Designing a minibinder against the Stage 0 sporulation protein A homolog from Eubacteriales

The binder covers a helical face of this target, where exposed hydrophobic side chains lie among acidic ones, together with a neighbouring proline-bearing loop and a cysteine-rich stretch near the C-terminus.

Target sequence: MSKVLLINDCKFESMVMRDILDEMGYDVEIANEFEAVEKTKYSYPDIVIANLIMKSVLGDELLQKIKNNNRKIRCILSSNNPIQLNDFKDKNVDAVIHTPINRDELSAALKNNIESAELQEIKFKFCPYCGGKLSGDFKFCPDCGHKLI

Starting binder, a helical protein of 67 residues: NEEEYEEFIKEMRELRKELSKYDNKELKKEFKRFFKFFIKMKNRGDDIDLALKYYKYFKEFIKKYLR

Folding the sequences together gives this model.
Amino acid sequence: MSKVLLINDCKFESMVMRDILDEMGYDVEIANEFEAVEKTKYSYPDIVIANLIMKSVLGDELLQKIKNNNRKIRCILSSNNPIQLNDFKDKNVDAVIHTPINRDELSAALKNNIESAELQEIKFKFCPYCGGKLSGDFKFCPDCGHKLI
Amino acid sequence: NEEEYEEFIKEMRELRKELSKYDNKELKKEFKRFFKFFIKMKNRGDDIDLALKYYKYFKEFIKKYLR
């Protein structure tokens, strides 16, 4: 059973990812960004998933340290921003994934596929205040009444 | 599914109003992060079950602020 170490300062994101990985058959452990490097030395994870933007630590820098200590560890970077693997060539990151989790993208990243499933971010119009669907150019959101322009 | 997401959005608008009563920066930040995730899942057409999983853990996170 492959062991995954999750490093994210957001608790609800960590719990969701843990649940999904557990459903996929992985042994999952969560660590904070301060203890992560040390924990890789004693926990012997096969895979580390670190979020890029954390309160005190950048995930790409964290993963670089982990990879430098043990090149056999598969290092995966996660972000809610549209990052691409090519942006992190110099950090020895093995894959990128995007949050909220896409199970196919996550599965591909975990299984040593070099190309992550391409994230297809379809541009839909939704109100940034309430999430209401905008099927046209509205001055006011039809769901919450908030001014949009 | 669109109907399921619309119903969920109604719940989230109510939750937003409730959370604003506490005037708490961390709570507002975490709701904003969760809401952004929800909208992204809606935009992708994800199964509502994924959105509900995020909501479950978000609700557990905020319990300490609601009391």

Every structure and binding effect here is computed rather than measured. Each variant makes substitutions in the working design, the best binder so far, and is compared with it.

1. Problem: With Glu2→Ser and Tyr54→Asp, would you predict a stronger or weaker binder? Solution: Much weaker, with no reliable pose. Binder Glu2 has no steady target contact, but Tyr54, on helix 3, nestles against target Phe12, Val16 and Pro100 and hydrogen-bonds to the Ile101 backbone. A short, charged aspartate probably suits this hydrophobic site poorly.

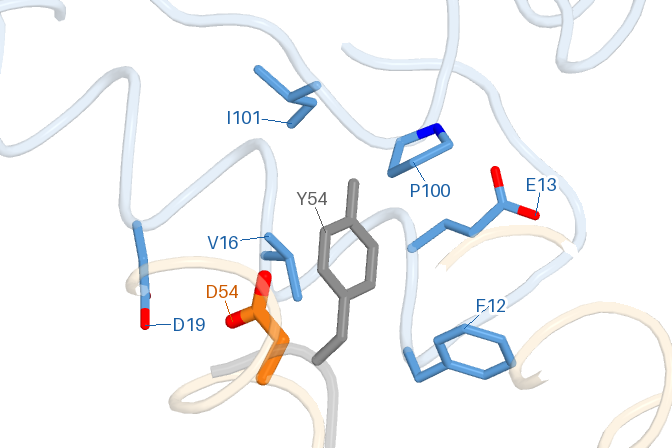
Tyr54→Asp laid onto the earlier pose, with the old side chain gray, the new one orange, and target residues including Phe12, Val16 and Pro100 blue. Throughout, dashed lines are the polar contacts of just the one model drawn; the text counts only contacts that most of the models share.

2. Problem: Are Met41→Leu, Tyr54→Arg and Tyr57→Trp bad news for predicted binding? Solution: Yes, very bad news, and no credible complex emerges. Originally, binder Met41 touches target Pro100, while binder Tyr57 lies along the target helix and hydrogen-bonds to Asp19. Burying a charge at position 54 is a plausible cause, though any of the three could contribute.

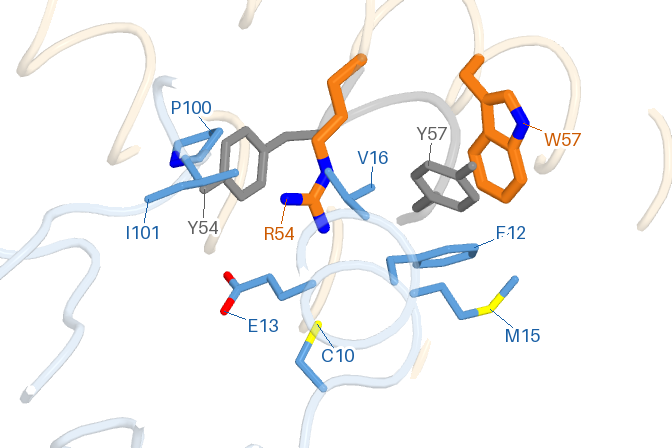
Tyr54→Arg and Tyr57→Trp beside target Phe12, Met15, Val16 and Pro100.

3. Problem: Would Tyr54→Met be expected to mature affinity? Solution: No, predicted affinity erodes sharply. Methionine still reaches target Phe12 and Val16 but loses Pro100 and the bond to Ile101, and the binder shifts. This lone substitution suggests that hydrophobicity is not enough: the site appears to favor tyrosine's rigid ring and hydroxyl.

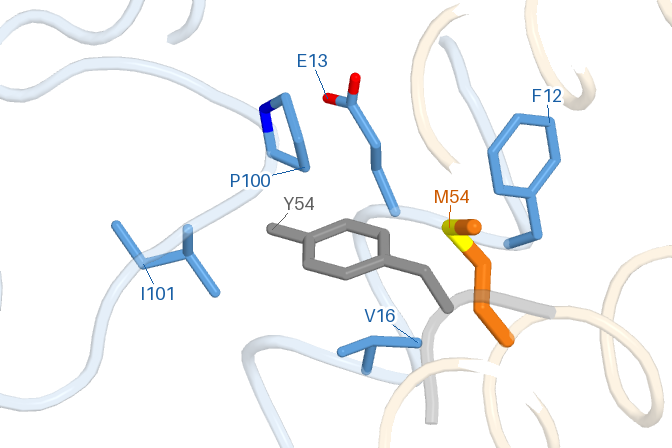
Tyr54→Met among target Phe12, Val16, Pro100 and Ile101.

4. Problem: What is the verdict on Phe37→Trp, Lys42→Leu and Leu50→Phe? Solution: Predicted to be highly detrimental, leaving no dependable pose. In the working design, Phe37 fits among target Glu13, Asn80, Thr99 and Pro100, Lys42 meets target Phe126, and Leu50 grazes target Val16, Ile20 and Ile101. Larger side chains at 37 and 50 may crowd the interface.

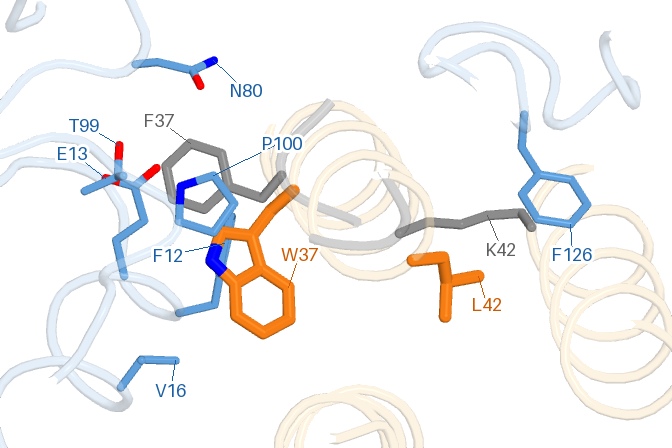
Phe37→Trp and Lys42→Leu with target Glu13, Asn80, Pro100 and Phe126.

5. Problem: Do Arg33→Tyr and Phe34→Gln undermine what the working design does well? Solution: Yes, they undermine predicted binding. Binder position 33 trades its salt bridge with target Glu13 for a hydrogen bond, and Gln34 only brushes target Phe12, where phenylalanine rested firmly. Losing either the charge pair or the nonpolar cover could explain the decline.

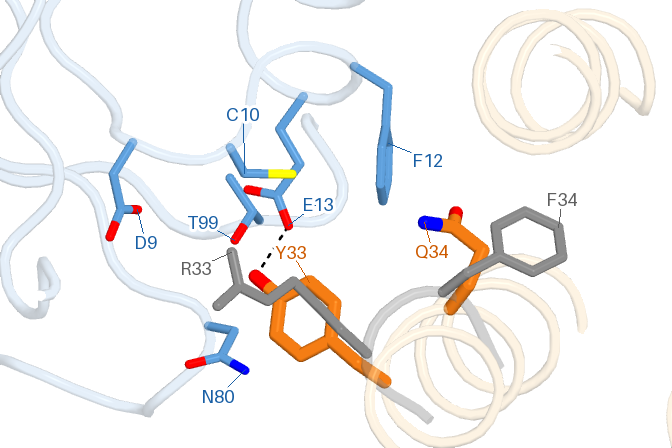
Arg33→Tyr and Phe34→Gln near target Phe12, Glu13 and Asn80.

6. Problem: Which bin fits Glu30→Thr with Leu50→Ala: stronger binder, weaker binder or no change? Solution: Essentially no predicted change. Binder Thr30 settles against target Phe12, Ala50 gives up leucine's faint contacts, and the pose shifts, losing contacts with target Tyr129 and Cys130. Gains and losses may cancel. The starting binder remains the working design.

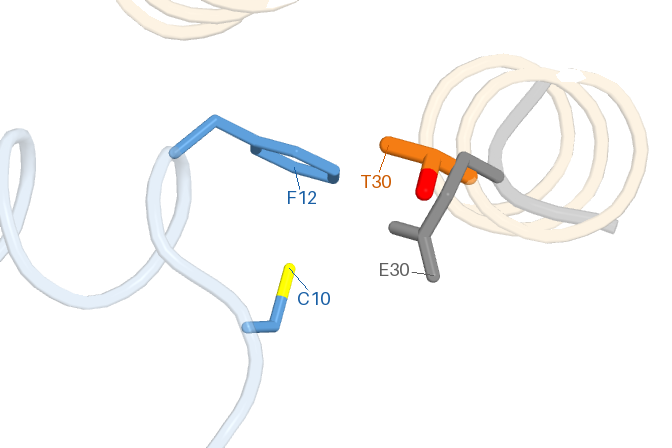
Glu30→Thr beside target Cys10 and Phe12.

7. Problem: Would Ile39→Phe and Tyr54→Phe give a stronger or weaker binder? Solution: Weaker, by prediction. Binder Phe54 keeps the ring contacts but has no hydroxyl for the target Ile101 backbone. Binder Phe39 adds target Pro128, while the salt bridge to target Glu13 disappears. The missing hydroxyl is a likely cost, although this pair does not isolate it.

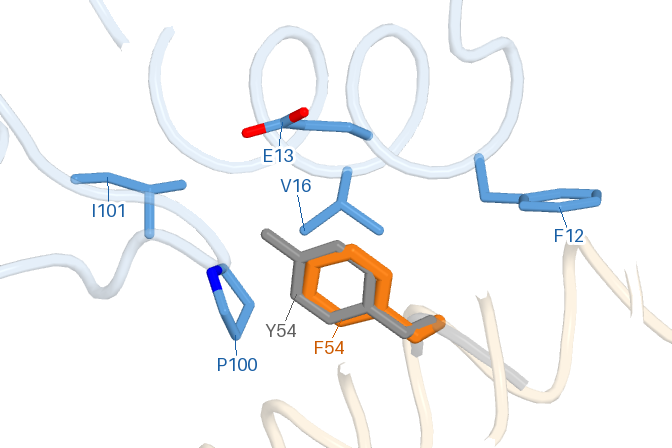
Tyr54→Phe with target Phe12, Val16, Pro100 and Ile101.

8. Problem: Are Lys36→Arg and Phe61→Trp bad news for predicted binding? Solution: No, they are good news. Binder Lys36 only skims target Asn80 and Asn81, whereas arginine hydrogen-bonds to Asn81. Binder Trp61 reaches target Lys11, where the smaller phenylalanine had no steady partner. Extra reach at either position may outweigh contacts lost along the cysteine-rich stretch. Both substitutions enter the working design.

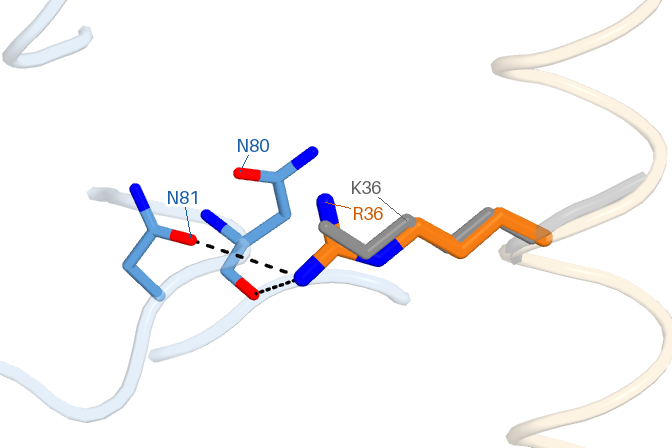
Lys36→Arg beside target Asn80 and Asn81.

9. Problem: Would Glu26→Asp, Glu30→Lys and Met41→Thr count as affinity-maturing? Solution: No, computed affinity drops steeply, and the binder cannot be placed reliably. Shortening binder Glu26 may break its salt bridge with target Lys55, and threonine may fall short of target Pro100, which Met41 covers. Binder Lys30 also reverses a charge near target Cys10 and Phe12. These effects cannot be separated.

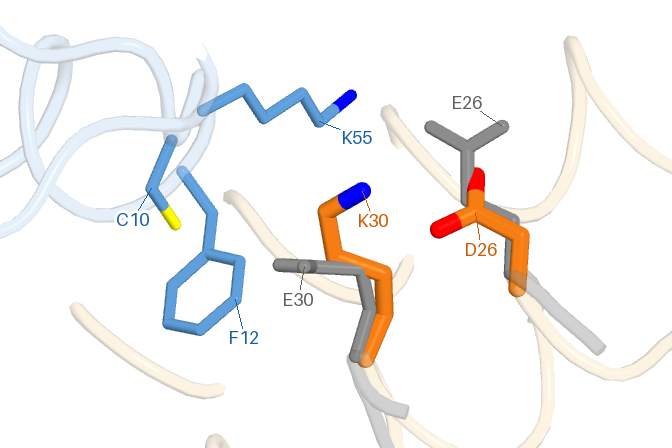
Glu30→Lys and Glu26→Asp laid onto the earlier pose, near target Cys10, Phe12 and Lys55.

10. Problem: What is the verdict on Lys29→Asp? Solution: Neutral, as modelled. Neither side chain at this helix 2 position steadily touches the target, which probably explains why charge reversal is tolerated. The working design keeps lysine.

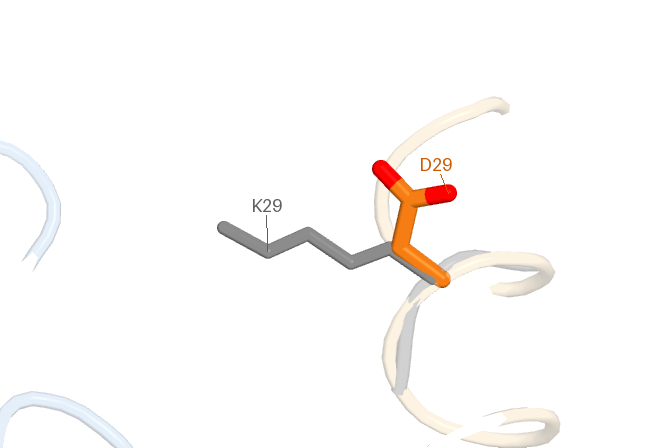
Lys29→Asp, with the old binder laid onto the new pose and no target residue close enough to draw.

11. Problem: Does Arg33→Lys undermine the working design's predicted binding? Solution: No, it builds on it. Lysine preserves the salt bridge to target Glu13 and the contact with Phe12, and now leans on Glu13 instead of Cys10. The slimmer cation may fit better, though new contacts elsewhere, with target Asp143 and Gly145, could also help. Lys33 is carried forward.

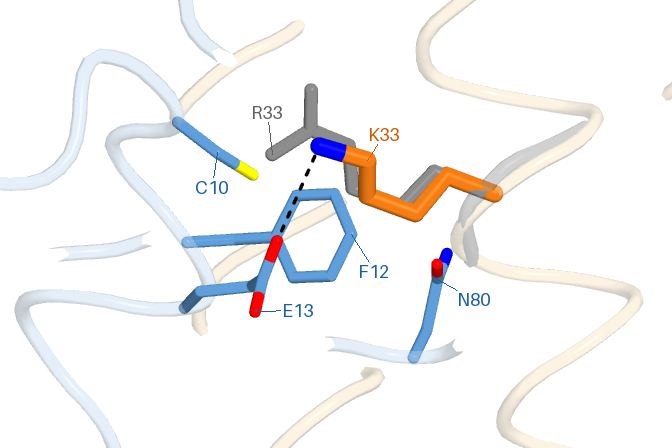
Arg33→Lys near target Cys10, Phe12 and Glu13, with the old binder laid onto the new pose.

12. Problem: Where do Asn43→Asp, Tyr54→Gln and Phe58→Asn together belong: stronger binder, weaker binder or no change? Solution: A far weaker predicted binder, without a trustworthy pose. Binder Tyr54 and Phe58 both cover target Phe12, and polar amides are probably poor replacements for their rings. Aspartate at 43 may also disturb asparagine's hydrogen bonds to the target backbone at Lys139 and Phe140.

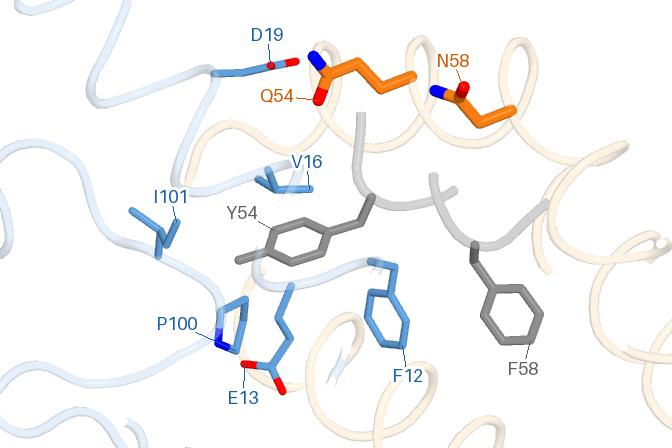
Tyr54→Gln and Phe58→Asn laid onto the earlier pose, near target Phe12, Val16 and Pro100.

13. Problem: With Glu2→Asp and Tyr57→Asp, would you expect a stronger or weaker binder? Solution: Much weaker, with no convincing modelled complex. Binder Glu2 hardly reaches the target, so suspicion falls on position 57. Aspartate removes a ring spanning target Phe12, Met15 and Val16, and would put a negative charge near Asp19, tyrosine's hydrogen-bond partner.

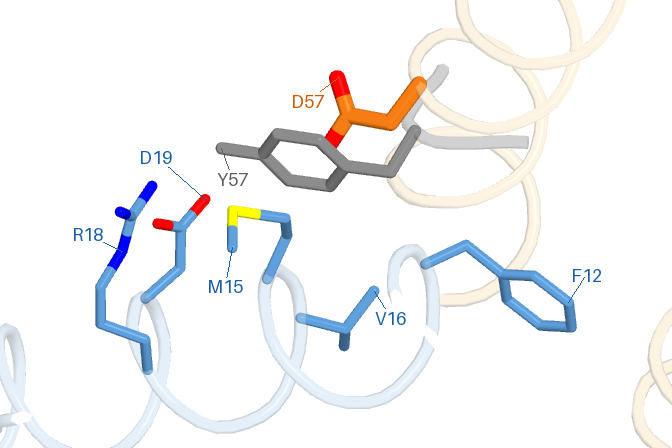
Tyr57→Asp laid onto the earlier pose, beside target Phe12, Met15, Val16 and Asp19.

14. Problem: Are Phe34→Leu, Lys40→Ile and Leu50→Gln bad news for predicted binding? Solution: No, they are good news. Binder Leu34 still covers target Phe12, and Ile40 stays against target Pro100 while giving up a bond to the Asn80 backbone. Binder Gln50 turns a glancing contact into a close fit with target Ile20 and Ile101, hydrogen-bonding to the latter's backbone. That bond may explain the gain, but it is not tested alone. All three substitutions are kept.

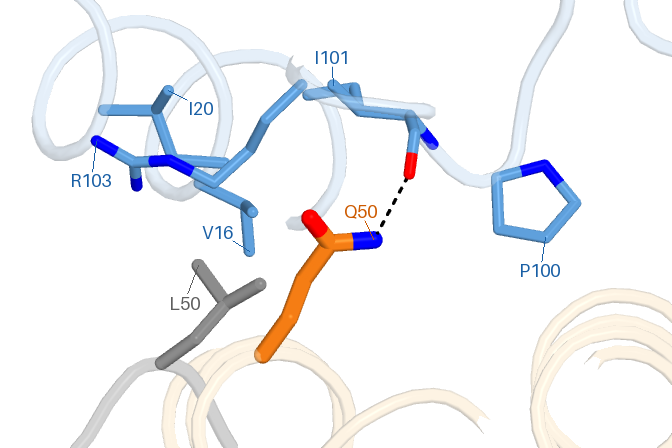
Leu50→Gln among target Val16, Ile20 and Ile101.

15. Problem: Would Lys28→Asp, Lys42→Arg and Tyr57→Thr mature affinity? Solution: No, predicted affinity erodes greatly. Binder position 28 stays off the target, and Arg42 retains target Phe126. Binder Thr57 keeps target Met15 and Val16 but loses Phe12 and Asp19, suggesting that threonine is too short to do tyrosine's job.

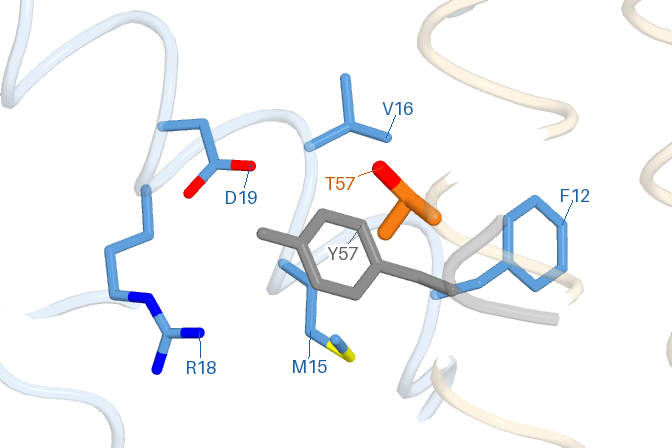
Tyr57→Thr beside target Phe12, Met15, Val16 and Asp19.

16. Problem: What is the verdict on Tyr5→Trp and Tyr57→Thr? Solution: Strongly detrimental to computed binding. Binder position 5 has no steady target contact either way, while Thr57 touches only target Met15. New helix 1 contacts with target Cys130 and Gly131 apparently do not compensate. A similar loss with different accompanying substitutions strengthens the case against threonine here.

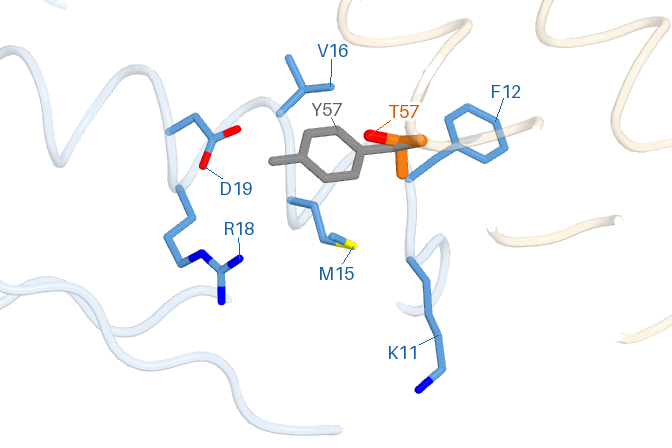
Tyr57→Thr with target Lys11, Phe12, Met15 and Asp19.

The best design overall is variant 14, which carries Arg33→Lys, Phe34→Leu, Lys36→Arg, Lys40→Ile, Leu50→Gln and Phe61→Trp. It is predicted to bind far better than the starting binder, through a confidently modelled interface.

Final sequence: NEEEYEEFIKEMRELRKELSKYDNKELKKEFKKLFRFFIIMKNRGDDIDQALKYYKYFKEWIKKYLR

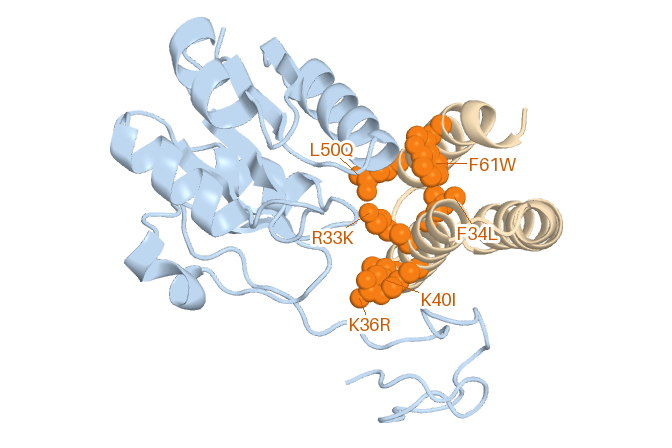
The final complex, with the target pale blue, the binder pale orange and side chains that differ from the start as orange spheres.

The predictions favor a binder anchored by two tyrosines on helix 3. Tyr54 spans target Phe12, Val16 and Pro100 and bonds to the Ile101 backbone, while Tyr57 covers the target helix and bonds to Asp19. Nonpolar binder residues surround them: Leu34 and Phe58 against target Phe12, and Phe37, Ile40 and Met41 against target Pro100.

At the rim, the predictions favor a positive side chain at binder position 33 facing target Glu13, with lysine preferred to arginine. Binder Gln50, bonding to the target backbone, and the far-reaching Arg36 and Trp61 also belong to improved variants, though only in combinations. The predictions argue against replacing either tyrosine, especially with short or charged residues. Less certainly, they also disfavor enlarging positions 37 and 50, or exchanging the nonpolar cover over target Phe12 for polar amides.